A minibinder for the Methylobacter DUF2939 domain-containing protein

The surface covered by this binder was a largely helical, hydrophobic stretch of a DUF2939 domain-containing protein from Methylobacter. The binder was a 63-residue miniprotein that laid two helices, joined by a loop, against it. All structures and effects described here came from computational prediction rather than measurement, and real binding may differ.

Target sequence, possibly one domain of the protein: MKILAGSLLVLAVIARSYFSPSLFMTEFREVLFEKGPGHLTAYIDFEKLKTNTKAAISANIGQIAQPSNPFFRMGAAIGNQMFGSIIDTGTTPEVVKVILTSKGKNQEKPEGMFAYDFQYVDFNKVRVNFDDDTVITLERTGYSSWMIVAIEKTG

Starting binder sequence: SEKKKEKKIKTILEQFAAMKRILEIMKEIKEEGGEPTKEQLSELLRLANDAARKLKEVKKSDN

The two are predicted to dock like this:
């Protein structure tokens, strides 16, 4: 009896930790729609968001580039520099709030540990489907704690 | 002050839209054989110049 009860408790703790990304996203969505943009700094690592956004843009440019074509080589160099500056100055709590709330509050409001679809990339990194055109990447900061480090519009 | 903040956000969103459009045109050029048309070059130049001007405006308003 005691061994079975202890095993069920351990399984419950493991399950809660595993589904903690969905719990985090539920809390984040509430803050995003109900509070001012200054509260987003508790959920979003803006320095990593900038870095990861610039890396994604560079990768997109590299996928388009043709290294044998001087037009694309020059365009890639200029584009990386200019786009980096745009991201550095434009990735703010106010702008992120506008981007993430653009579909309005009447979107489906998921709640709880099963509310969000998510995929572990590795133990410390999870991709979450925030809505039909947005994927948010979480990075683990503790046992059941997370920070947003990337936001991707799919299309 | 609230209107100024809203205008700054709008300018930033227009910059992101311009960046997306530039990348779309570059992809079109690649798919069409890697040589831009006059029209594509003109549009790229317009988008880049407008984005650079708006970037200066955003940086000034941060001070």
């Amino acid at each position: 009896m005691k061994i079975l009860a202890g095993s069920l408790l351990v399984l419950a703790v493991i399950a809660r930790s595993y589904f903690s990304p969905s719990l985090f996203m539920t809390e984040f969505r509430e803050v995003l729609f109900e509070k001012g943009p200054g509260h987003l700094t508790a959920y979003i690592d803006f320095e990593k968001l900038k870095t990861n956004t610039k890396a994604a843009i560079s990768a997109n440019i590299g996928q388009i580039a043709q290294p044998s074509n001087p037009f694309f080589r020059m365009g890639a160099a200029i584009g990386n520099q200019m786009f980096g500056s745009i991201i550095d100055t434009g990735t703010t709590p106010e702008v992120v709030k506008v981007i993430l709330t653009s579909k309005g509050k009447n979107q489906e409001k998921p709640e709880g540990m099963f509310a969000y679809d998510f995929q572990y990339v590795d133990f410390n990194k999870v991709r979450v489907n925030f809505d039909d055109d947005t994927v948010i990447t979480l990075e683990r900061t503790g046992y059941s704690s997370w920070m947003i480090v990337a936001i991707e519009k799919t299309g | 002050s609230e209107k100024k903040k809203e205008k700054k956000i709008k300018t930033i969103l227009e910059q992101f839209a311009a960046m997306k459009r530039i990348l779309e045109i570059m992809k079109e050029i690649k798919e069409e054989g890697g040589e831009p048309t006059k029209e594509q070059l003109s549009e790229l130049l317009r988008l880049a110049n407008d984005a650079a001007r708006k970037l200066k405006e955003v940086k000034k308003s941060d001070n």

In the starting model, the binder's first helix ran from the target's E94, V95 and I99, past I86 and F83, to I64, F71 and F72. The loop hydrogen-bonded to the target's N69 through the backbone of G34, and the second helix rested on the target's F71, S85, I86 and T89. Each design made a single substitution in the best design so far and was compared with it.

The first design changed A to L at position 48, in the binder's second helix, where the alanine only grazed the target's M82. The calculation favored neither version. Leucine reached far enough to pack against M82, but this extra hydrophobic contact apparently added little, and the starting design was retained.

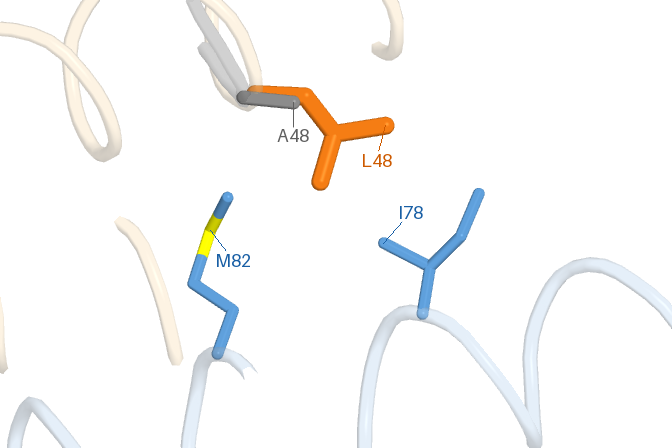
A to L at position 48 with target residues I78 and M82; in the close-ups, the old side chain is gray, the new one orange and the target's residues blue. Only one of the repeated predictions is pictured each time, with dashes for its possible hydrogen bonds; the text counts only contacts that most of the models share.

Near the end of the binder's first helix, I29 lay against the target's aromatic pair, F71 and F72. Changing I to V at position 29 was predicted to boost binding, and this became the best design so far. Valine kept both contacts with one carbon fewer. Elsewhere, binder residues F16, M19 and M26 gained contacts with the target's V95, I87 and G75, respectively, while K30 lost Q66 and L55 lost T89. The smaller side chain may have let the whole helix settle more comfortably.

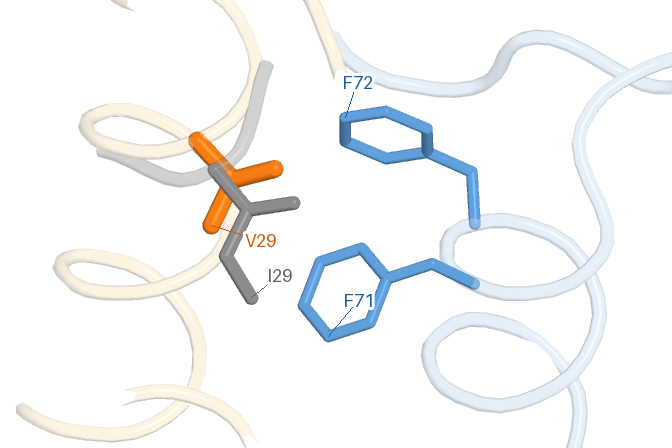
I to V at position 29, shown with the target's F71 and F72.

The next substitution was L to V at position 45, a second-helix site that packed against the target's M74. It was predicted to be harmless but brought no gain, and was not kept. Valine made no consistent contact with the target, and the binder's L41 also lost M74, suggesting that this methionine contributed little.

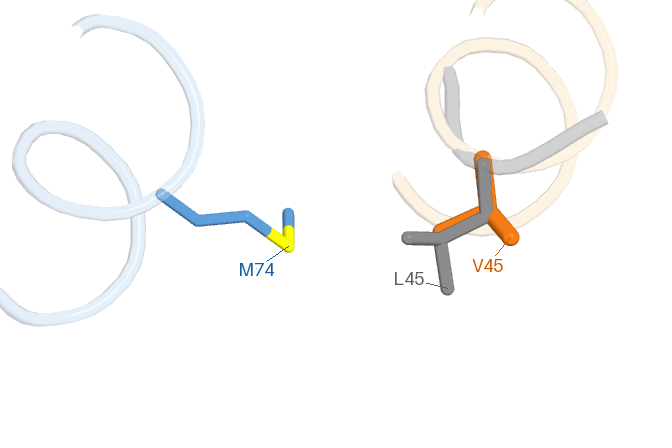
L to V at position 45, shown with the target's M74.

In the first helix, the binder's K27 rested on the target's I64. A design with K to Q at position 27 was about level by the score, so lysine stayed. Glutamine packed on I64 as well. Both residues have methylene groups that can lie against a hydrophobic neighbor, and the positive charge seemed unnecessary.

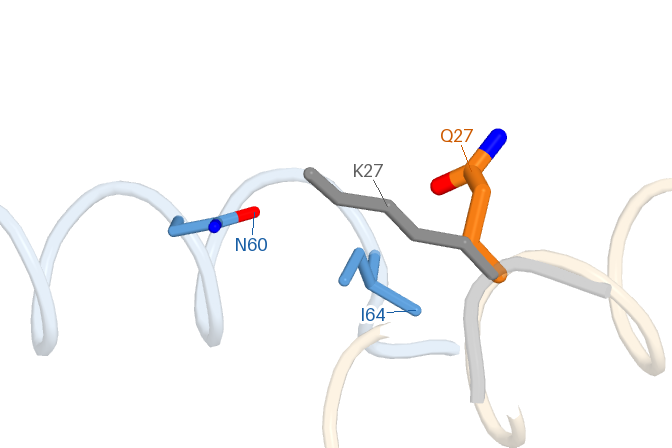
K to Q at position 27, with the target's N60 and I64.

Changing K to G at position 27 removed the side chain that lay on the target's I64. Predicted binding was again essentially unchanged, and the substitution was set aside. Glycine scarcely reached I64, and the binder's F16 lost its contact with the target's V95. Since even glycine, usually a poor helix former, was tolerated, this side chain probably carried little of the interface.

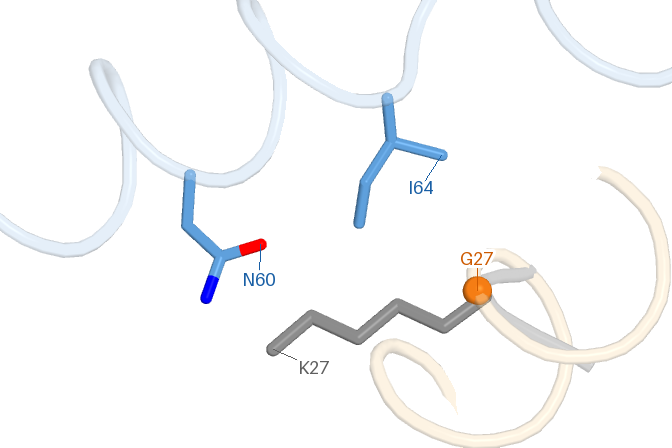
K to G at position 27, with the target's N60 and I64.

The binder's L23, in the first helix, packed against the target's I61 and F83. Substituting L to D at position 23 was predicted to destabilize the complex, and leucine was retained. Aspartate hydrogen-bonded to the target's N60 but gave up both hydrophobic contacts. Binder M19 gained the target's I86, while M26 lost I64 and G75 and L41 lost M74. One hydrogen bond probably could not repay the cost of putting a charge beside nonpolar side chains.

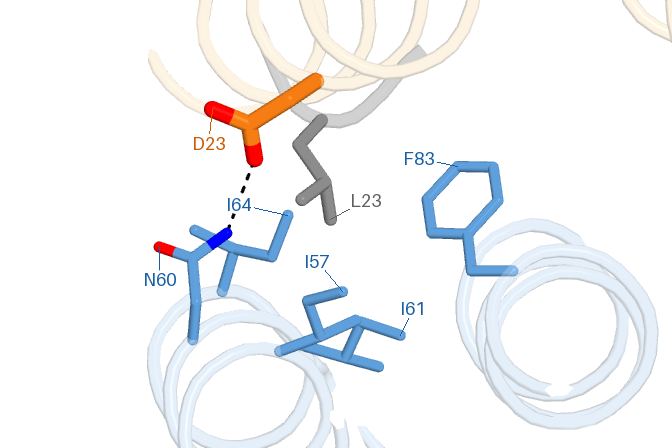
L to D at position 23 among the target's I57, N60, I61, I64 and F83.

Another design changed I to R at position 9, early in the first helix, where isoleucine touched the target's E94 and V95. The calculation disfavored it, and it was dropped. Arginine packed on V98 instead and formed no salt bridge with E94. The binder's F16 traded the target's I99 for I87, and L41 lost M74. A compact hydrophobic residue seemed to suit this site better than a long charged one, despite the nearby acid.

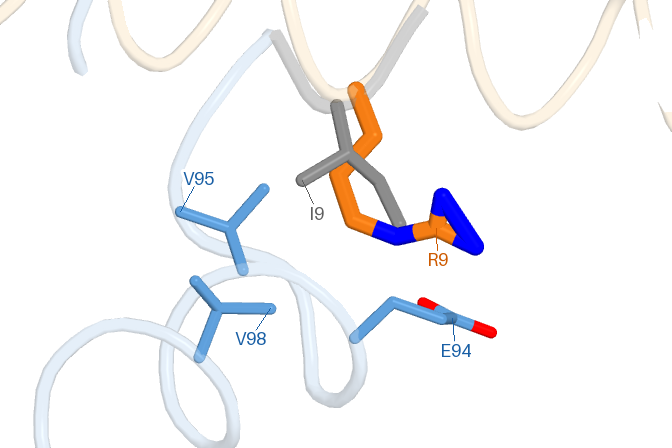
I to R at position 9, with the target's E94, V95 and V98.

The valine against the target's F71 and F72 was then replaced, V to F at position 29. This was predicted to diminish binding sharply, so valine stayed. Phenylalanine still packed against both rings, and the contacts alone did not explain the size of the drop. Aromatic rings often pair well, but this one may have been too bulky for the space.

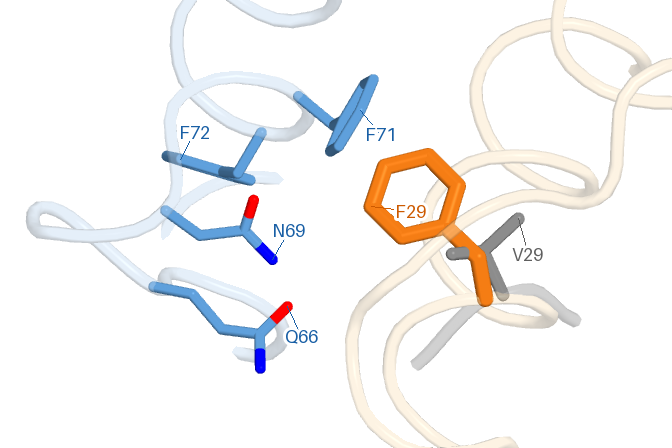
V to F at position 29, with the target's Q66, N69, F71 and F72.

In the second helix, L to I at position 45 exchanged the leucine on the target's M74 for its isomer. The change was predicted to be neutral and was not carried forward. Like valine, isoleucine made no lasting target contact, and the binder's L41 again lost M74. This supported the view that contact with M74 was dispensable.

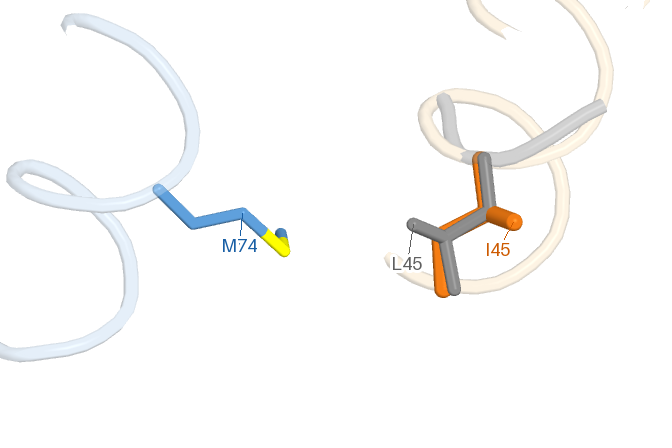
L to I at position 45 beside the target's M74.

The substitution L to V at position 23 shortened the side chain that packed on the target's I61 and F83. The design was neither superior nor inferior by the score, and leucine remained. Valine only brushed the target's N60, I61, I64 and F83. Looser packing was thus tolerated, which suggested that aspartate's difficulty had been its charge more than its short reach.

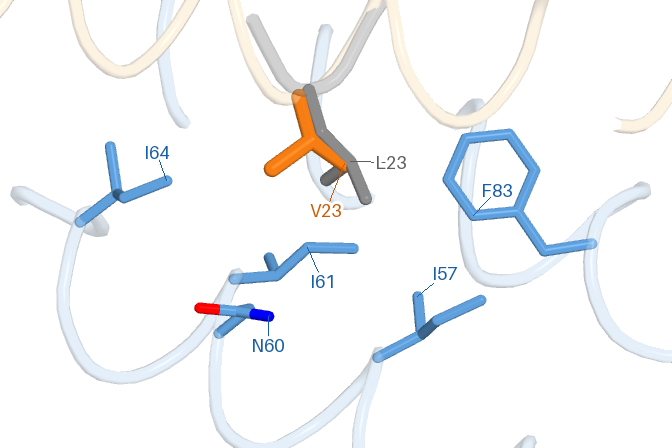
L to V at position 23 among the target's I57, N60, I61, I64 and F83.

The binder's Q15, in the first helix, lay against the target's I86. A change of Q to M at position 15 was predicted to stabilize the complex, and the design, which also carried V29, became the best design so far. Methionine packed on the same isoleucine. Binder residues L55 and V58 gained contact with the target's T89, while K59 lost it and L41 lost M74. Replacing a polar amide with a nonpolar side chain of similar length probably gave I86 a better-matched partner.

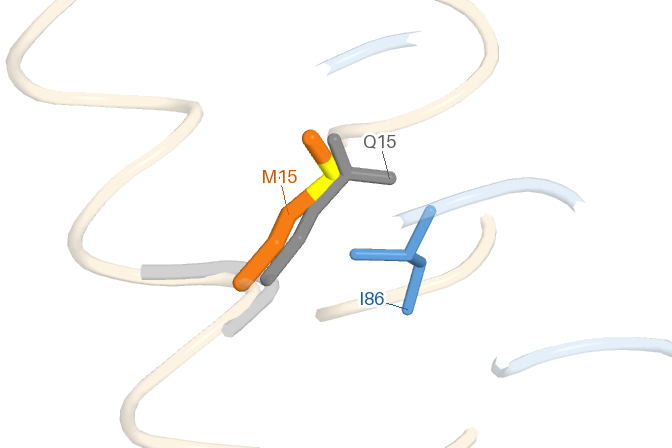
Q to M at position 15, shown with the target's I86.

On this background, V to L at position 29 again altered the residue facing the target's F71 and F72. It was predicted to be very harmful, and valine was kept. Leucine touched only F72. The binder's K30 gained packing on the target's Q63 but lost F72, L44 lost F71, and the backbone hydrogen bond from G34 to N69 disappeared. Leucine branches farther from the backbone than valine or isoleucine, so its wider tip may have pushed this end of the interface out of place.

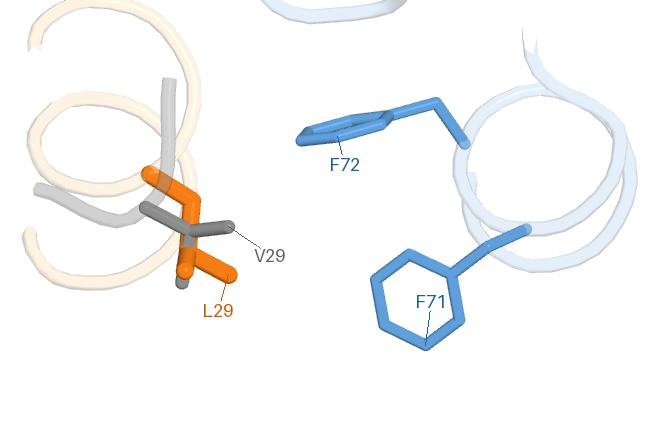
V to L at position 29, with the target's F71 and F72.

Toward the end of the second helix, the binder's K59 made only glancing contact with the target's S85 and T89. Changing K to Y at position 59 made no appreciable difference to predicted binding, and lysine stayed. Tyrosine found no stable partner on the target, probably because the position lay at the rim of the interface.

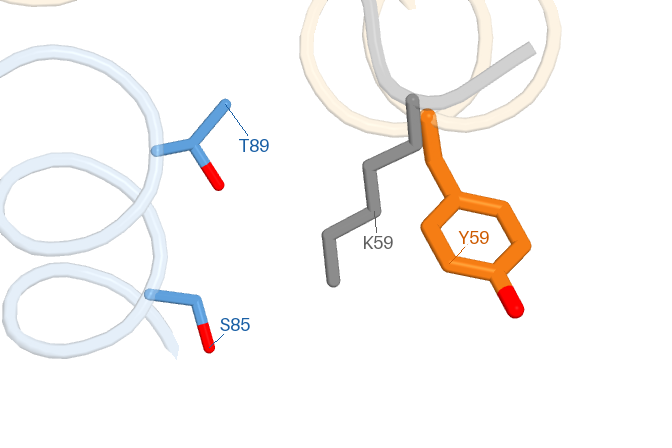
K to Y at position 59, with the target's S85 and T89.

One turn earlier, the binder's L55 packed against the target's S85, I86 and T89. The design with L to Q at position 55 was inferior by the score and was discarded. Glutamine hydrogen-bonded to T89 and to both the side chain and backbone of S85. It still packed on S85, but no longer on I86 or T89. Those hydroxyl groups could presumably bond just as well with water, so the new bonds may not have offset the lost hydrophobic cover.

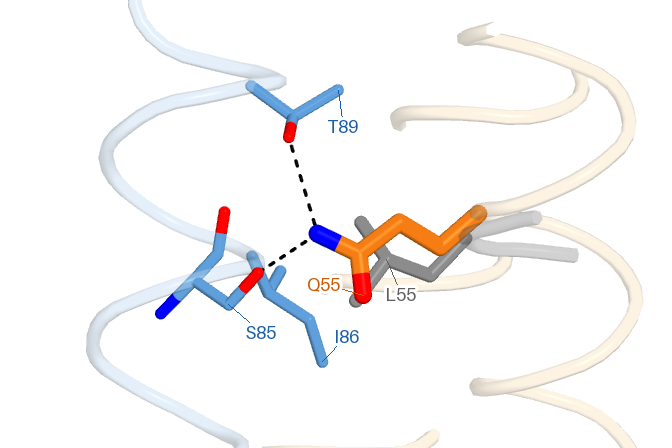
L to Q at position 55, with the target's S85, I86 and T89.

A further design made the substitution L to M at position 23, where leucine met the target's I61 and F83. The calculation had no clear preference, and leucine was retained. Methionine kept F83 but not I61, while the binder's M26 gained the target's F71. The site appeared to accept nonpolar side chains of several shapes.

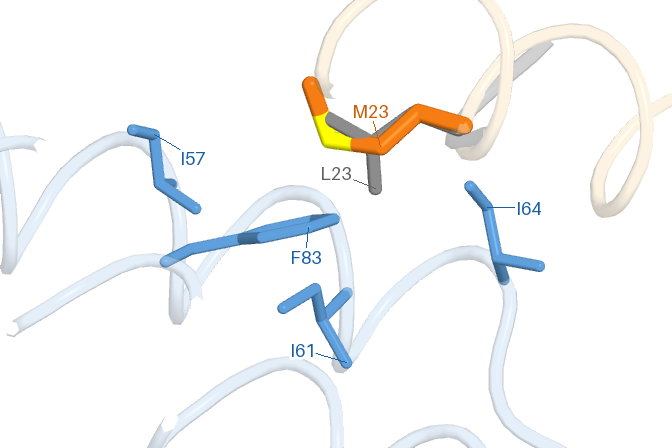
L to M at position 23 among the target's I57, I61, I64 and F83.

In the first helix, I to V at position 12 trimmed a side chain that sat against the target's G90 and V95. Predicted stability stayed about the same, and the substitution was not adopted. Valine preserved both contacts, so the extra carbon seemed unnecessary. A new hydrogen bond from the binder's K20 to the backbone of the target's G155 brought no evident benefit.

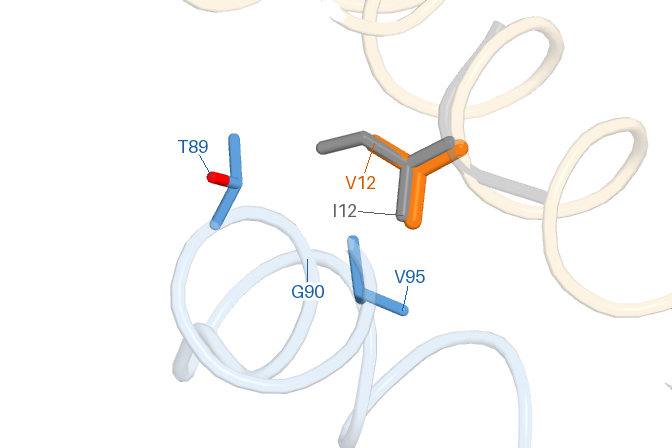
I to V at position 12, with the target's T89, G90 and V95.

The best design overall carried two substitutions, I to V at position 29 and Q to M at position 15. It was far superior to the starting design by the score, and its interface was predicted with confidence.

Final binder sequence: SEKKKEKKIKTILEMFAAMKRILEIMKEVKEEGGEPTKEQLSELLRLANDAARKLKEVKKSDN

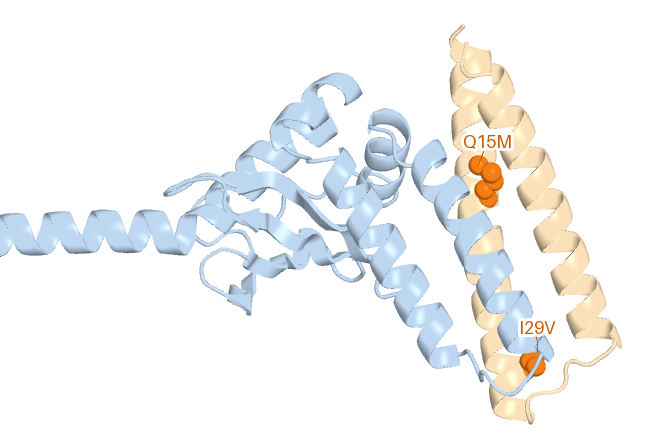
The whole final complex, with the target in pale blue, the binder in pale orange and the side chains that differ from the start as orange spheres.

The predictions favored a continuous nonpolar face on the binder. Position 29 was the most sensitive site tested: against the target's F71 and F72, small, beta-branched valine did best, isoleucine less well, and leucine and phenylalanine very poorly. The target's I86 was best served by hydrophobic partners, with methionine at binder position 15 and leucine at 55. Isoleucine was preferred at position 9, near the target's V95, while position 23 accepted leucine, valine or methionine near F83, and position 12 took isoleucine or valine. Binder residues L13, F16, M19, I22, M26, K30, G34, P36, L41, L44 and V58 completed the modelled interface but were never varied.

The substitutions tried at binder positions 27, 45, 48 and 59 mattered little. The predictions argued against extra bulk at position 29 and against charged or polar replacements for the hydrophobic residues at 9, 23 and 55, even where these made new hydrogen bonds.